# Antibody replacements against a ParB/Sulfiredoxin domain-containing protein

Target, a bacterial ParB/Sulfiredoxin domain-containing protein or one domain of it: MPVIDLAWHLDLPFWANGGKPFKVRPSAVAADRSRYPAQWERTMAADLRFALHARTRSTGQVVILDGIHRLLKASILGWPTVNVRLLTEADLDDIAIAAPR

Starting antibody Fv, numbered sequentially along each chain: VH: QVQLVQSGAEVRKPGASTKVSCKASGYTFTKSQMHWVRQAPGQGLEWMGIINLLIKIITYAQKLQGRVTMTRDTSTSTVYMELSSLRSEDTAVYYCARGIYRYTIPGILIDYWGQGTLVTVSS VL: QSVLTQPSSVSGTPGQRVTISCSGSSSNIGSFDVNWYQQLPGTAPKLLIYGNSNRPSGVPDRFSGSKSGTSASLAISGLQSEDEADYYCAASDESTVDVVFGGGTKLTVL

Structure prediction before any mutation:
Amino acid sequence: MPVIDLAWHLDLPFWANGGKPFKVRPSAVAADRSRYPAQWERTMAADLRFALHARTRSTGQVVILDGIHRLLKASILGWPTVNVRLLTEADLDDIAIAAPR
Amino acid sequence: QVQLVQSGAEVRKPGASTKVSCKASGYTFTKSQMHWVRQAPGQGLEWMGIINLLIKIITYAQKLQGRVTMTRDTSTSTVYMELSSLRSEDTAVYYCARGIYRYTIPGILIDYWGQGTLVTVSS
Amino acid sequence: QSVLTQPSSVSGTPGQRVTISCSGSSSNIGSFDVNWYQQLPGTAPKLLIYGNSNRPSGVPDRFSGSKSGTSASLAISGLQSEDEADYYCAASDESTVDVVFGGGTKLTVL
Repeated sequence: MPVIDLAWHLDLPFWANGGKPFKVRPSAVAADRSRYPAQWERTMAADLRFALHARTRSTGQVVILDGIHRLLKASILGWPTVNVRLLTEADLDDIAIAAPR
Repeated sequence: QVQLVQSGAEVRKPGASTKVSCKASGYTFTKSQMHWVRQAPGQGLEWMGIINLLIKIITYAQKLQGRVTMTRDTSTSTVYMELSSLRSEDTAVYYCARGIYRYTIPGILIDYWGQGTLVTVSS
Repeated sequence: QSVLTQPSSVSGTPGQRVTISCSGSSSNIGSFDVNWYQQLPGTAPKLLIYGNSNRPSGVPDRFSGSKSGTSASLAISGLQSEDEADYYCAASDESTVDVVFGGGTKLTVL
């Protein structure tokens, strides 16, 4: 799946700062690794062999449920596409307690 | 057809800042990347960082983190590189260079280079 | 010190074949394509080889590139005096996320 179709996730404040959720944009981590060393280290440790997990909204938009660190790493490294697994209702029921942080 | 035209040579004192411009033409500016690469006199090429205009991600070389800032002005198809707290070892020719995505090949391709901008840092 | 290792110089006579090596690691050449740049004296670098072995339009077919494992090679057959330049290999690096260059090789045509 083209990274450009998913890149809007990187400009949303998904990541915590100082224990407060939804404060840090992945794009901010890319631009300032020394300010966000923990998120940078998680990004660099991400394994791009594994597919991102996503769902499709009723509008057709693909929304990432897991793998934002993998998406950021792929974006920094200049990969044009990432592997994506679209989860079904059954898949979502099986992993409901493991929802992305 | 693709052209990257950089601002002129500069002389700066230690501790000052320099800001080099790179104006692009002959392609779709917002669907590409711009790299900055420098070359000290008689030395090899040193990558400084990338501004990805397509996905709006900026990444700086670890050694220059905190001293380098890259910005863009899409209305003029221009990218800027600013280097602060200059030292004599920052004396170099500074190049902007276009990067493009490869559809099936991982990694970053730099395909066109600007003419270079000499920045001299001396007291 | 460069991340990718190239010989500092190589020489040959007109008409000969010369090669320039580029040695890296699994995090760079082992994972990403190698590109080569030619820098003529007093000029900006120019893309010579991309995607390990592809020539952009306008590059003579006497320039060829190859990659094996964590090493790459640029070959120049039918050497000409205008080939006298500095040559750089480059690749992305997964561990640093930087683009890394070799130290450069000065080709002298005798």

All structures and outcomes here are model predictions, and experiments might show something different.

## Round 1: heavy Ile58 to Val, light Asp98 to Tyr

Heavy Ile58 in CDR-H2 shares a backbone hydrogen bond with target Ala31, and light Asp98 in CDR-L3 forms a salt bridge with target Arg33. For this variant, predicted affinity falls relative to the parent sequence, the best design so far. No reliable complex emerges, but losing the charge pair is a plausible cause.

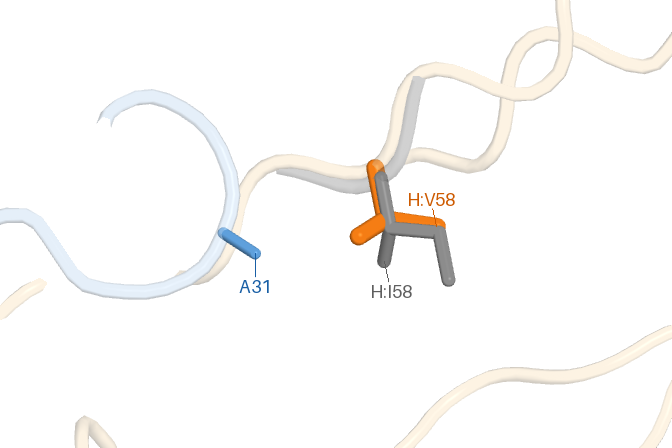
Heavy Ile58 to Val beside target Ala31, with the old side chain gray, the new orange and the target blue. Dashes in these pictures mark polar contacts in a single prediction; the description keeps to bonds found in a majority of the models.

## Round 2: heavy Arg102 to Phe, heavy Ile108 to Thr

In CDR-H3, heavy Arg102 grazes target Pro80, and heavy Ile108 brushes target Ile76, Leu77 and Gly78. Introduced together, the replacements compromise predicted affinity. The binding geometry is uncertain, and such faint contacts do not explain the loss.

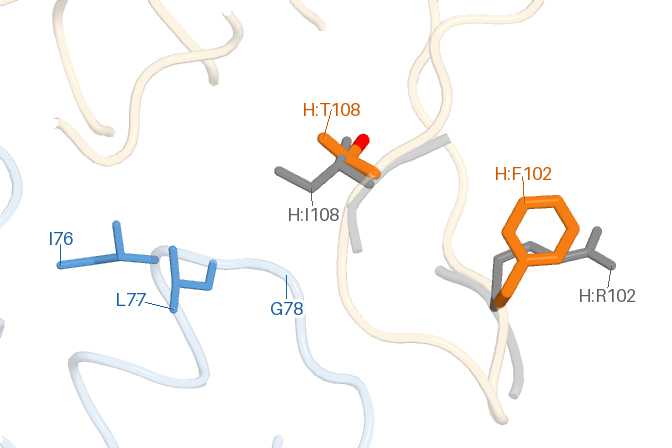
Heavy Ile108 to Thr and Arg102 to Phe, with target Ile76, Leu77 and Gly78.

## Round 3: heavy Leu54 to Glu, Tyr103 to Arg and Ile105 to Val

Heavy Leu54 in CDR-H2 rests against target Ile4. In CDR-H3, Tyr103 skims target Pro80 and Ile105 has no steady partner. With these replacements, the modelled hold tightens, and the variant becomes the parent sequence.

The new residues keep the same contacts, while heavy Ile108 settles against target Gly78 and heavy Tyr101 loses its packing with target Pro80. None of this clearly explains the gain.

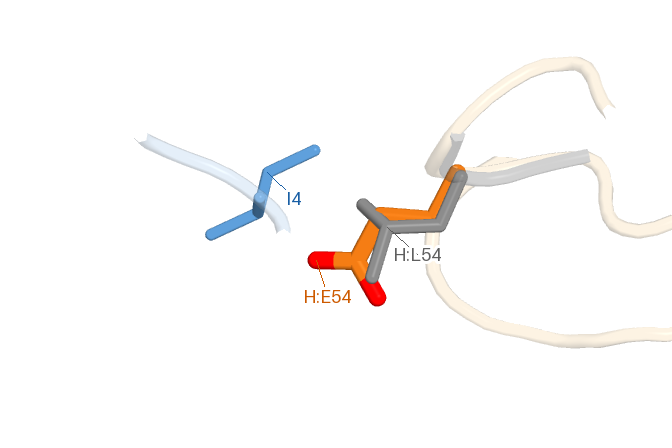
Heavy Leu54 to Glu beside target Ile4.

## Round 4: heavy Arg102 to Trp, heavy Gly107 to Val, light Glu94 to Trp

Heavy Arg102 grazes target Pro80, and heavy Gly107 brushes target Leu77 and Gly78. Light Glu94 in CDR-L3 forms a salt bridge with target Lys73. Predicted affinity for this variant falls sharply. The antibody cannot be placed confidently; added bulk and the lost charge pair may both contribute.

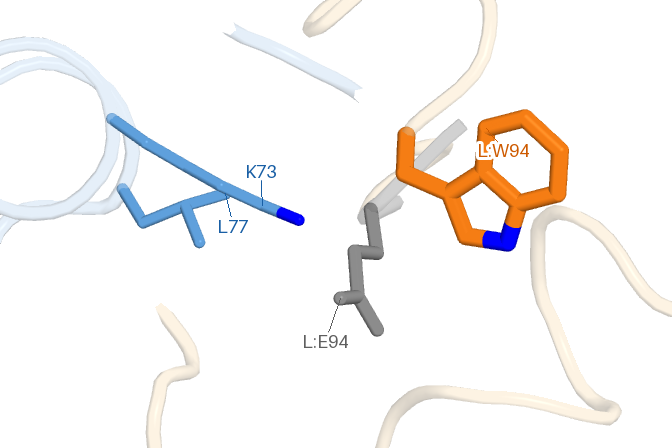
Light Glu94 to Trp, with target Lys73 and Leu77.

## Round 5: heavy Gln33 to Ala, light Ser92 to Thr

Neither heavy Gln33 in CDR-H1 nor light Ser92 in CDR-L3 touches the target steadily. Together, the replacements give improved predicted affinity, and both are carried forward. Light Thr92, larger by a methyl group, just reaches target Leu77, too faint a contact to explain the result.

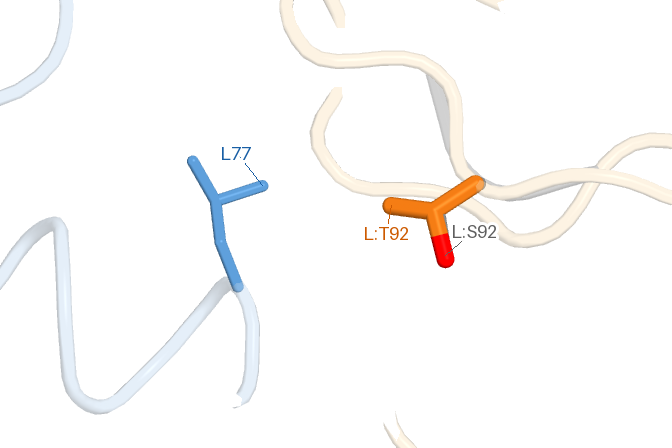
Light Ser92 to Thr beside target Leu77.

## Round 6: heavy Ile57 to Trp, heavy Gly107 to Tyr

Heavy Ile57 in CDR-H2 lies against target Leu10 and Ser27. Heavy Gly107 now shares backbone hydrogen bonds with target Leu77 and Gly78. With both replacements, the predicted hold loosens greatly. No dependable structure results, but large rings probably crowd these close approaches.

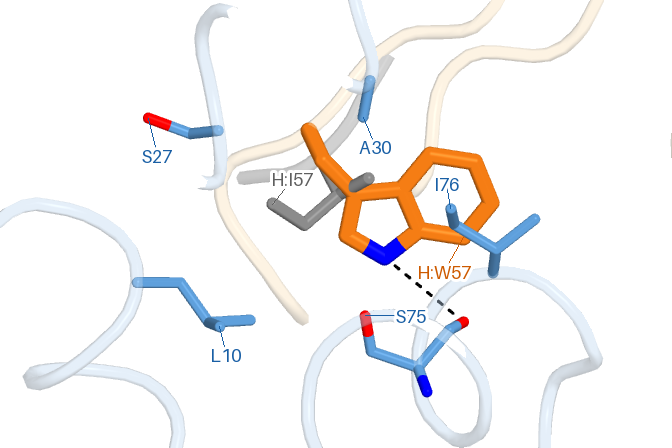
Heavy Ile57 to Trp among target Leu10, Ser27, Ala30, Ser75 and Ile76.

## Round 7: heavy Ile57 to Val, heavy Arg102 to His, light Asp93 to Glu

Heavy Ile57 meets target Leu10 and Ser27, heavy Arg102 skims target Pro80, and light Asp93 in CDR-L3 lacks a steady contact. For this variant, computed affinity falls steeply.

Heavy Val57 only brushes the target, the other new residues make no lasting contact, and heavy Pro106 loses its packing against target Trp79. Valine may be too short for its site.

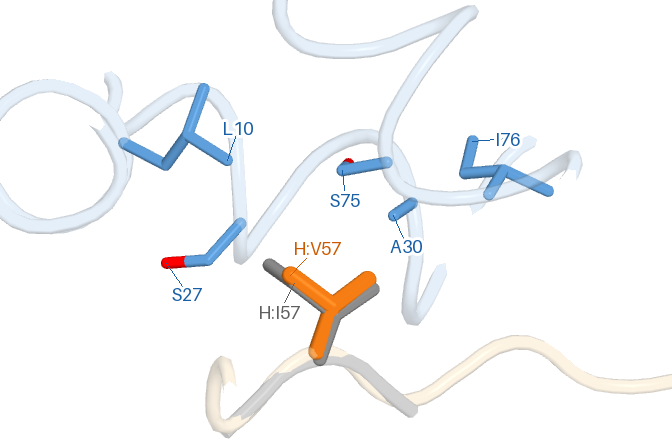
Heavy Ile57 to Val among target Leu10, Ser27, Ala30, Ser75 and Ile76.

## Round 8: heavy Ile58 to Leu, Arg102 to His and Pro106 to Gly

Heavy Ile58 bonds to the backbone of target Ala31. In CDR-H3, Arg102 grazes target Pro80 and Pro106 rests on target Trp79. Predicted affinity is roughly conserved, and the parent sequence stays.

Heavy Leu58 keeps its bond and adds packing, His102 has no steady partner, and the Gly106 backbone hydrogen-bonds to target Trp79. Heavy Asn52 and Thr59 gain hydrogen bonds while heavy Gly107 and light Thr96 lose theirs, so the changes may cancel.

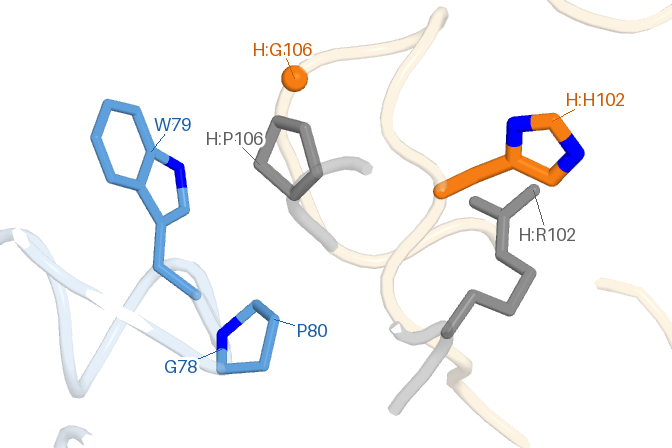
Heavy Pro106 to Gly and Arg102 to His, with target Gly78, Trp79 and Pro80.

## Round 9: light Ser95 to Leu, light Val97 to Ile

In CDR-L3, Ser95 has no stable contact, while Val97 nestles among target Trp40, Met44, Ile76 and Leu77. With these replacements, the modelled hold loosens.

Light Leu95 only grazes target Trp40 and Met44, light Ile97 no longer packs against that tryptophan, and light Glu94 loses its salt bridge. The extra bulk may displace the loop.

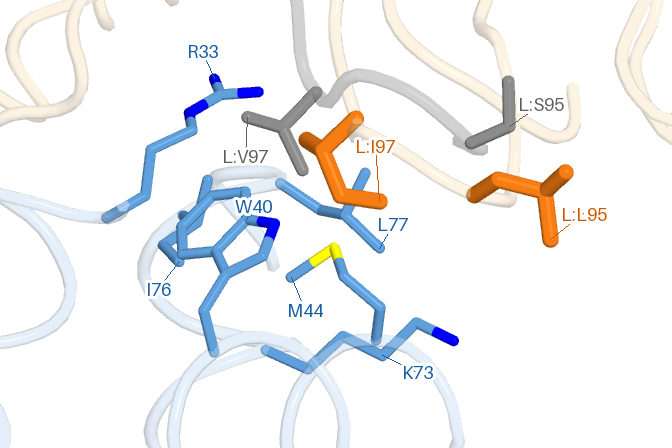
Light Val97 to Ile and Ser95 to Leu, with target Trp40, Met44, Lys73, Ile76 and Leu77.

## Round 10: heavy Pro106 to Leu, light Thr92 to Ser, light Thr96 to Leu

Heavy Pro106 lies on target Trp79, light Thr92 brushes target Leu77, and the light Thr96 backbone hydrogen-bonds to target Arg33. Introduced together, the replacements severely compromise predicted affinity.

All three interactions disappear, as do the backbone bonds of heavy Gly107, although heavy Ile108 gains packing against target Leu77. A shifted CDR-H3 may account for part of the loss.

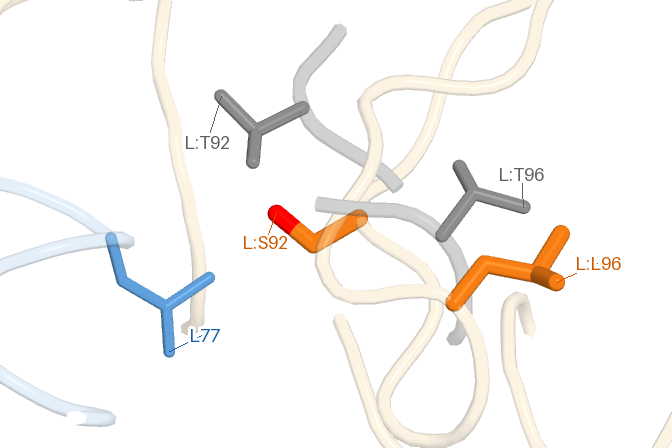
Light Thr96 to Leu and Thr92 to Ser, with target Leu77.

## Round 11: heavy Ile57 to Val, Val105 to Gly and Gly107 to Ser

Heavy Ile57 contacts target Leu10 and Ser27, heavy Val105 skims target Gly78 and Pro80, and heavy Gly107 bonds to target Leu77 and Gly78. Here the predicted hold loosens.

Heavy Val57 again touches only lightly, Gly105 loses contact, and Ser107 keeps only the bond to target Leu77. Light Glu94 also loses its salt bridge. These losses probably add up.

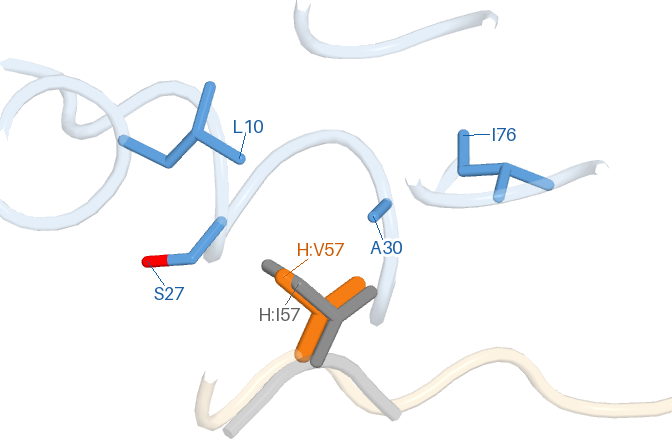
Heavy Ile57 to Val among target Leu10, Ser27, Ala30 and Ile76.

## Round 12: heavy Ile57 to Leu, light Val97 to Thr

Heavy Ile57 leans on target Leu10 and Ser27, and light Val97 on target Trp40, Met44, Ile76 and Leu77. For this variant, predicted affinity rises, and it becomes the parent sequence.

Heavy Leu57 fits against target Ser27, Ala30, Ser75 and Ile76, and heavy Thr59 gains packing nearby. Light Thr97, shaped like valine but bearing a hydroxyl, keeps the old contacts and hydrogen-bonds to target Arg33. Either replacement, or both, could supply the gain.

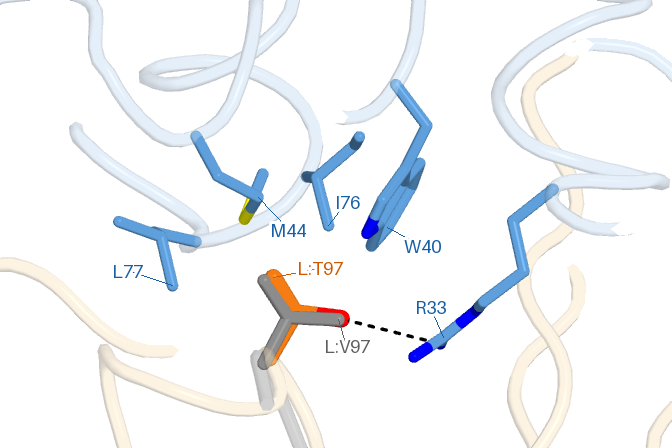
Light Val97 to Thr among target Arg33, Trp40, Met44, Ile76 and Leu77.

## Round 13: heavy Ile108 to Lys, light Glu94 to Met

Heavy Ile108 rests on target Gly78. Light Glu94 lies against target Lys73 and Leu77, pairing with the lysine's charge. These replacements compromise computed affinity.

Heavy Lys108 bonds to the backbone of target Ile76 and meets target Leu77, but light Met94 barely reaches the target, and heavy Gly107 and light Thr97 lose hydrogen bonding. The new contacts apparently cannot offset these losses and the missing salt bridge.

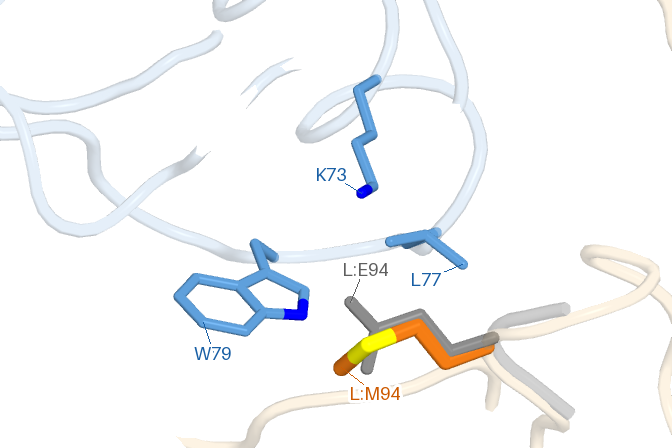
Light Glu94 to Met, with target Lys73, Leu77 and Trp79.

## Round 14: heavy Pro106 to Ala, light Glu94 to Gln

Heavy Pro106 sits against target Trp79, and light Glu94 pairs with target Lys73. With both replaced, the predicted hold loosens.

Heavy Ala106 has no steady contact, and light Gln94 merely brushes target Met44 and Lys73. Glutamine keeps glutamate's size, suggesting that charge matters, though the lost proline may contribute too.

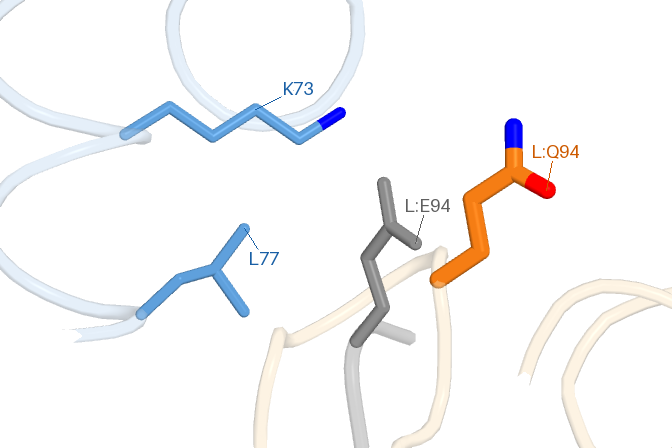
Light Glu94 to Gln beside target Lys73 and Leu77.

## Round 15: heavy Leu57 to Phe, heavy Arg103 to Phe, light Asp98 to Leu

Heavy Leu57 sits among target Ser27, Ala30, Ser75 and Ile76, heavy Arg103 grazes target Pro80, and light Asp98 pairs with target Arg33. Predicted affinity for this variant falls sharply. No trustworthy complex emerges; crowding at heavy 57 and the lost salt bridge are plausible causes.

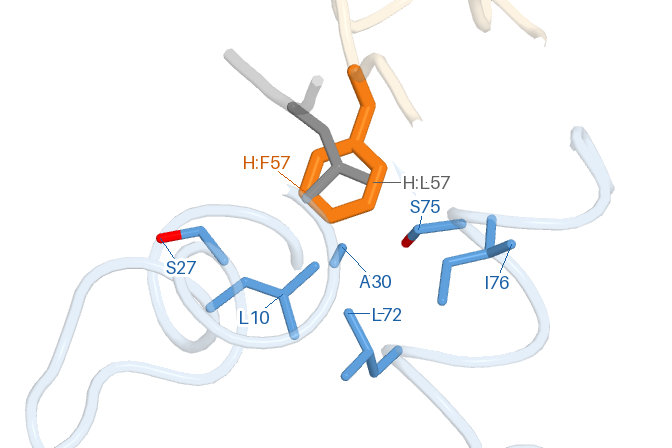
Heavy Leu57 to Phe among target Leu10, Ser27, Ala30, Leu72, Ser75 and Ile76.

## What the predictions favor

The best design comes from round 12 and is predicted to bind far better than the start. It carries heavy Ala33, Glu54, Leu57, Arg103 and Val105, with light Thr92 and Thr97.

Final sequence: VH: QVQLVQSGAEVRKPGASTKVSCKASGYTFTKSAMHWVRQAPGQGLEWMGIINLEIKLITYAQKLQGRVTMTRDTSTSTVYMELSSLRSEDTAVYYCARGIYRRTVPGILIDYWGQGTLVTVSS VL: QSVLTQPSSVSGTPGQRVTISCSGSSSNIGSFDVNWYQQLPGTAPKLLIYGNSNRPSGVPDRFSGSKSGTSASLAISGLQSEDEADYYCAATDESTTDVVFGGGTKLTVL

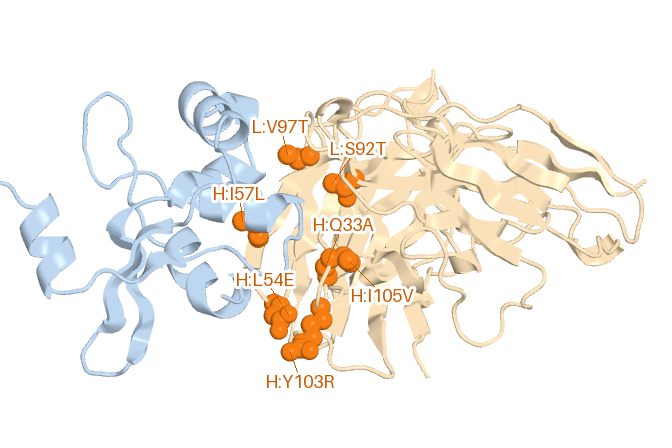
The final complex, with the target pale blue, the binder pale orange and changed side chains as orange spheres.

Because replacements always come in groups, preferences at single positions are inferences. The predictions favor acidic side chains at light 94 and 98, facing target Lys73 and Arg33. At light 97, compact threonine suits the hydrophobic patch around target Trp40 and Leu77 while also reaching target Arg33.

In CDR-H2, they favor medium aliphatic side chains against the target's helices, with Ile at heavy 55 and Leu at heavy 57, and a backbone bond from heavy 58 to target Ala31. In CDR-H3, they favor Gly at heavy 107, bonding to the backbone of target Leu77 and Gly78, and Pro at heavy 106 against target Trp79, although Gly is tolerated there in one combination.

They argue against neutralizing either light-chain acid, placing valine or an aromatic ring at heavy 57, enlarging heavy 107, or adding bulk at light 95 to 97.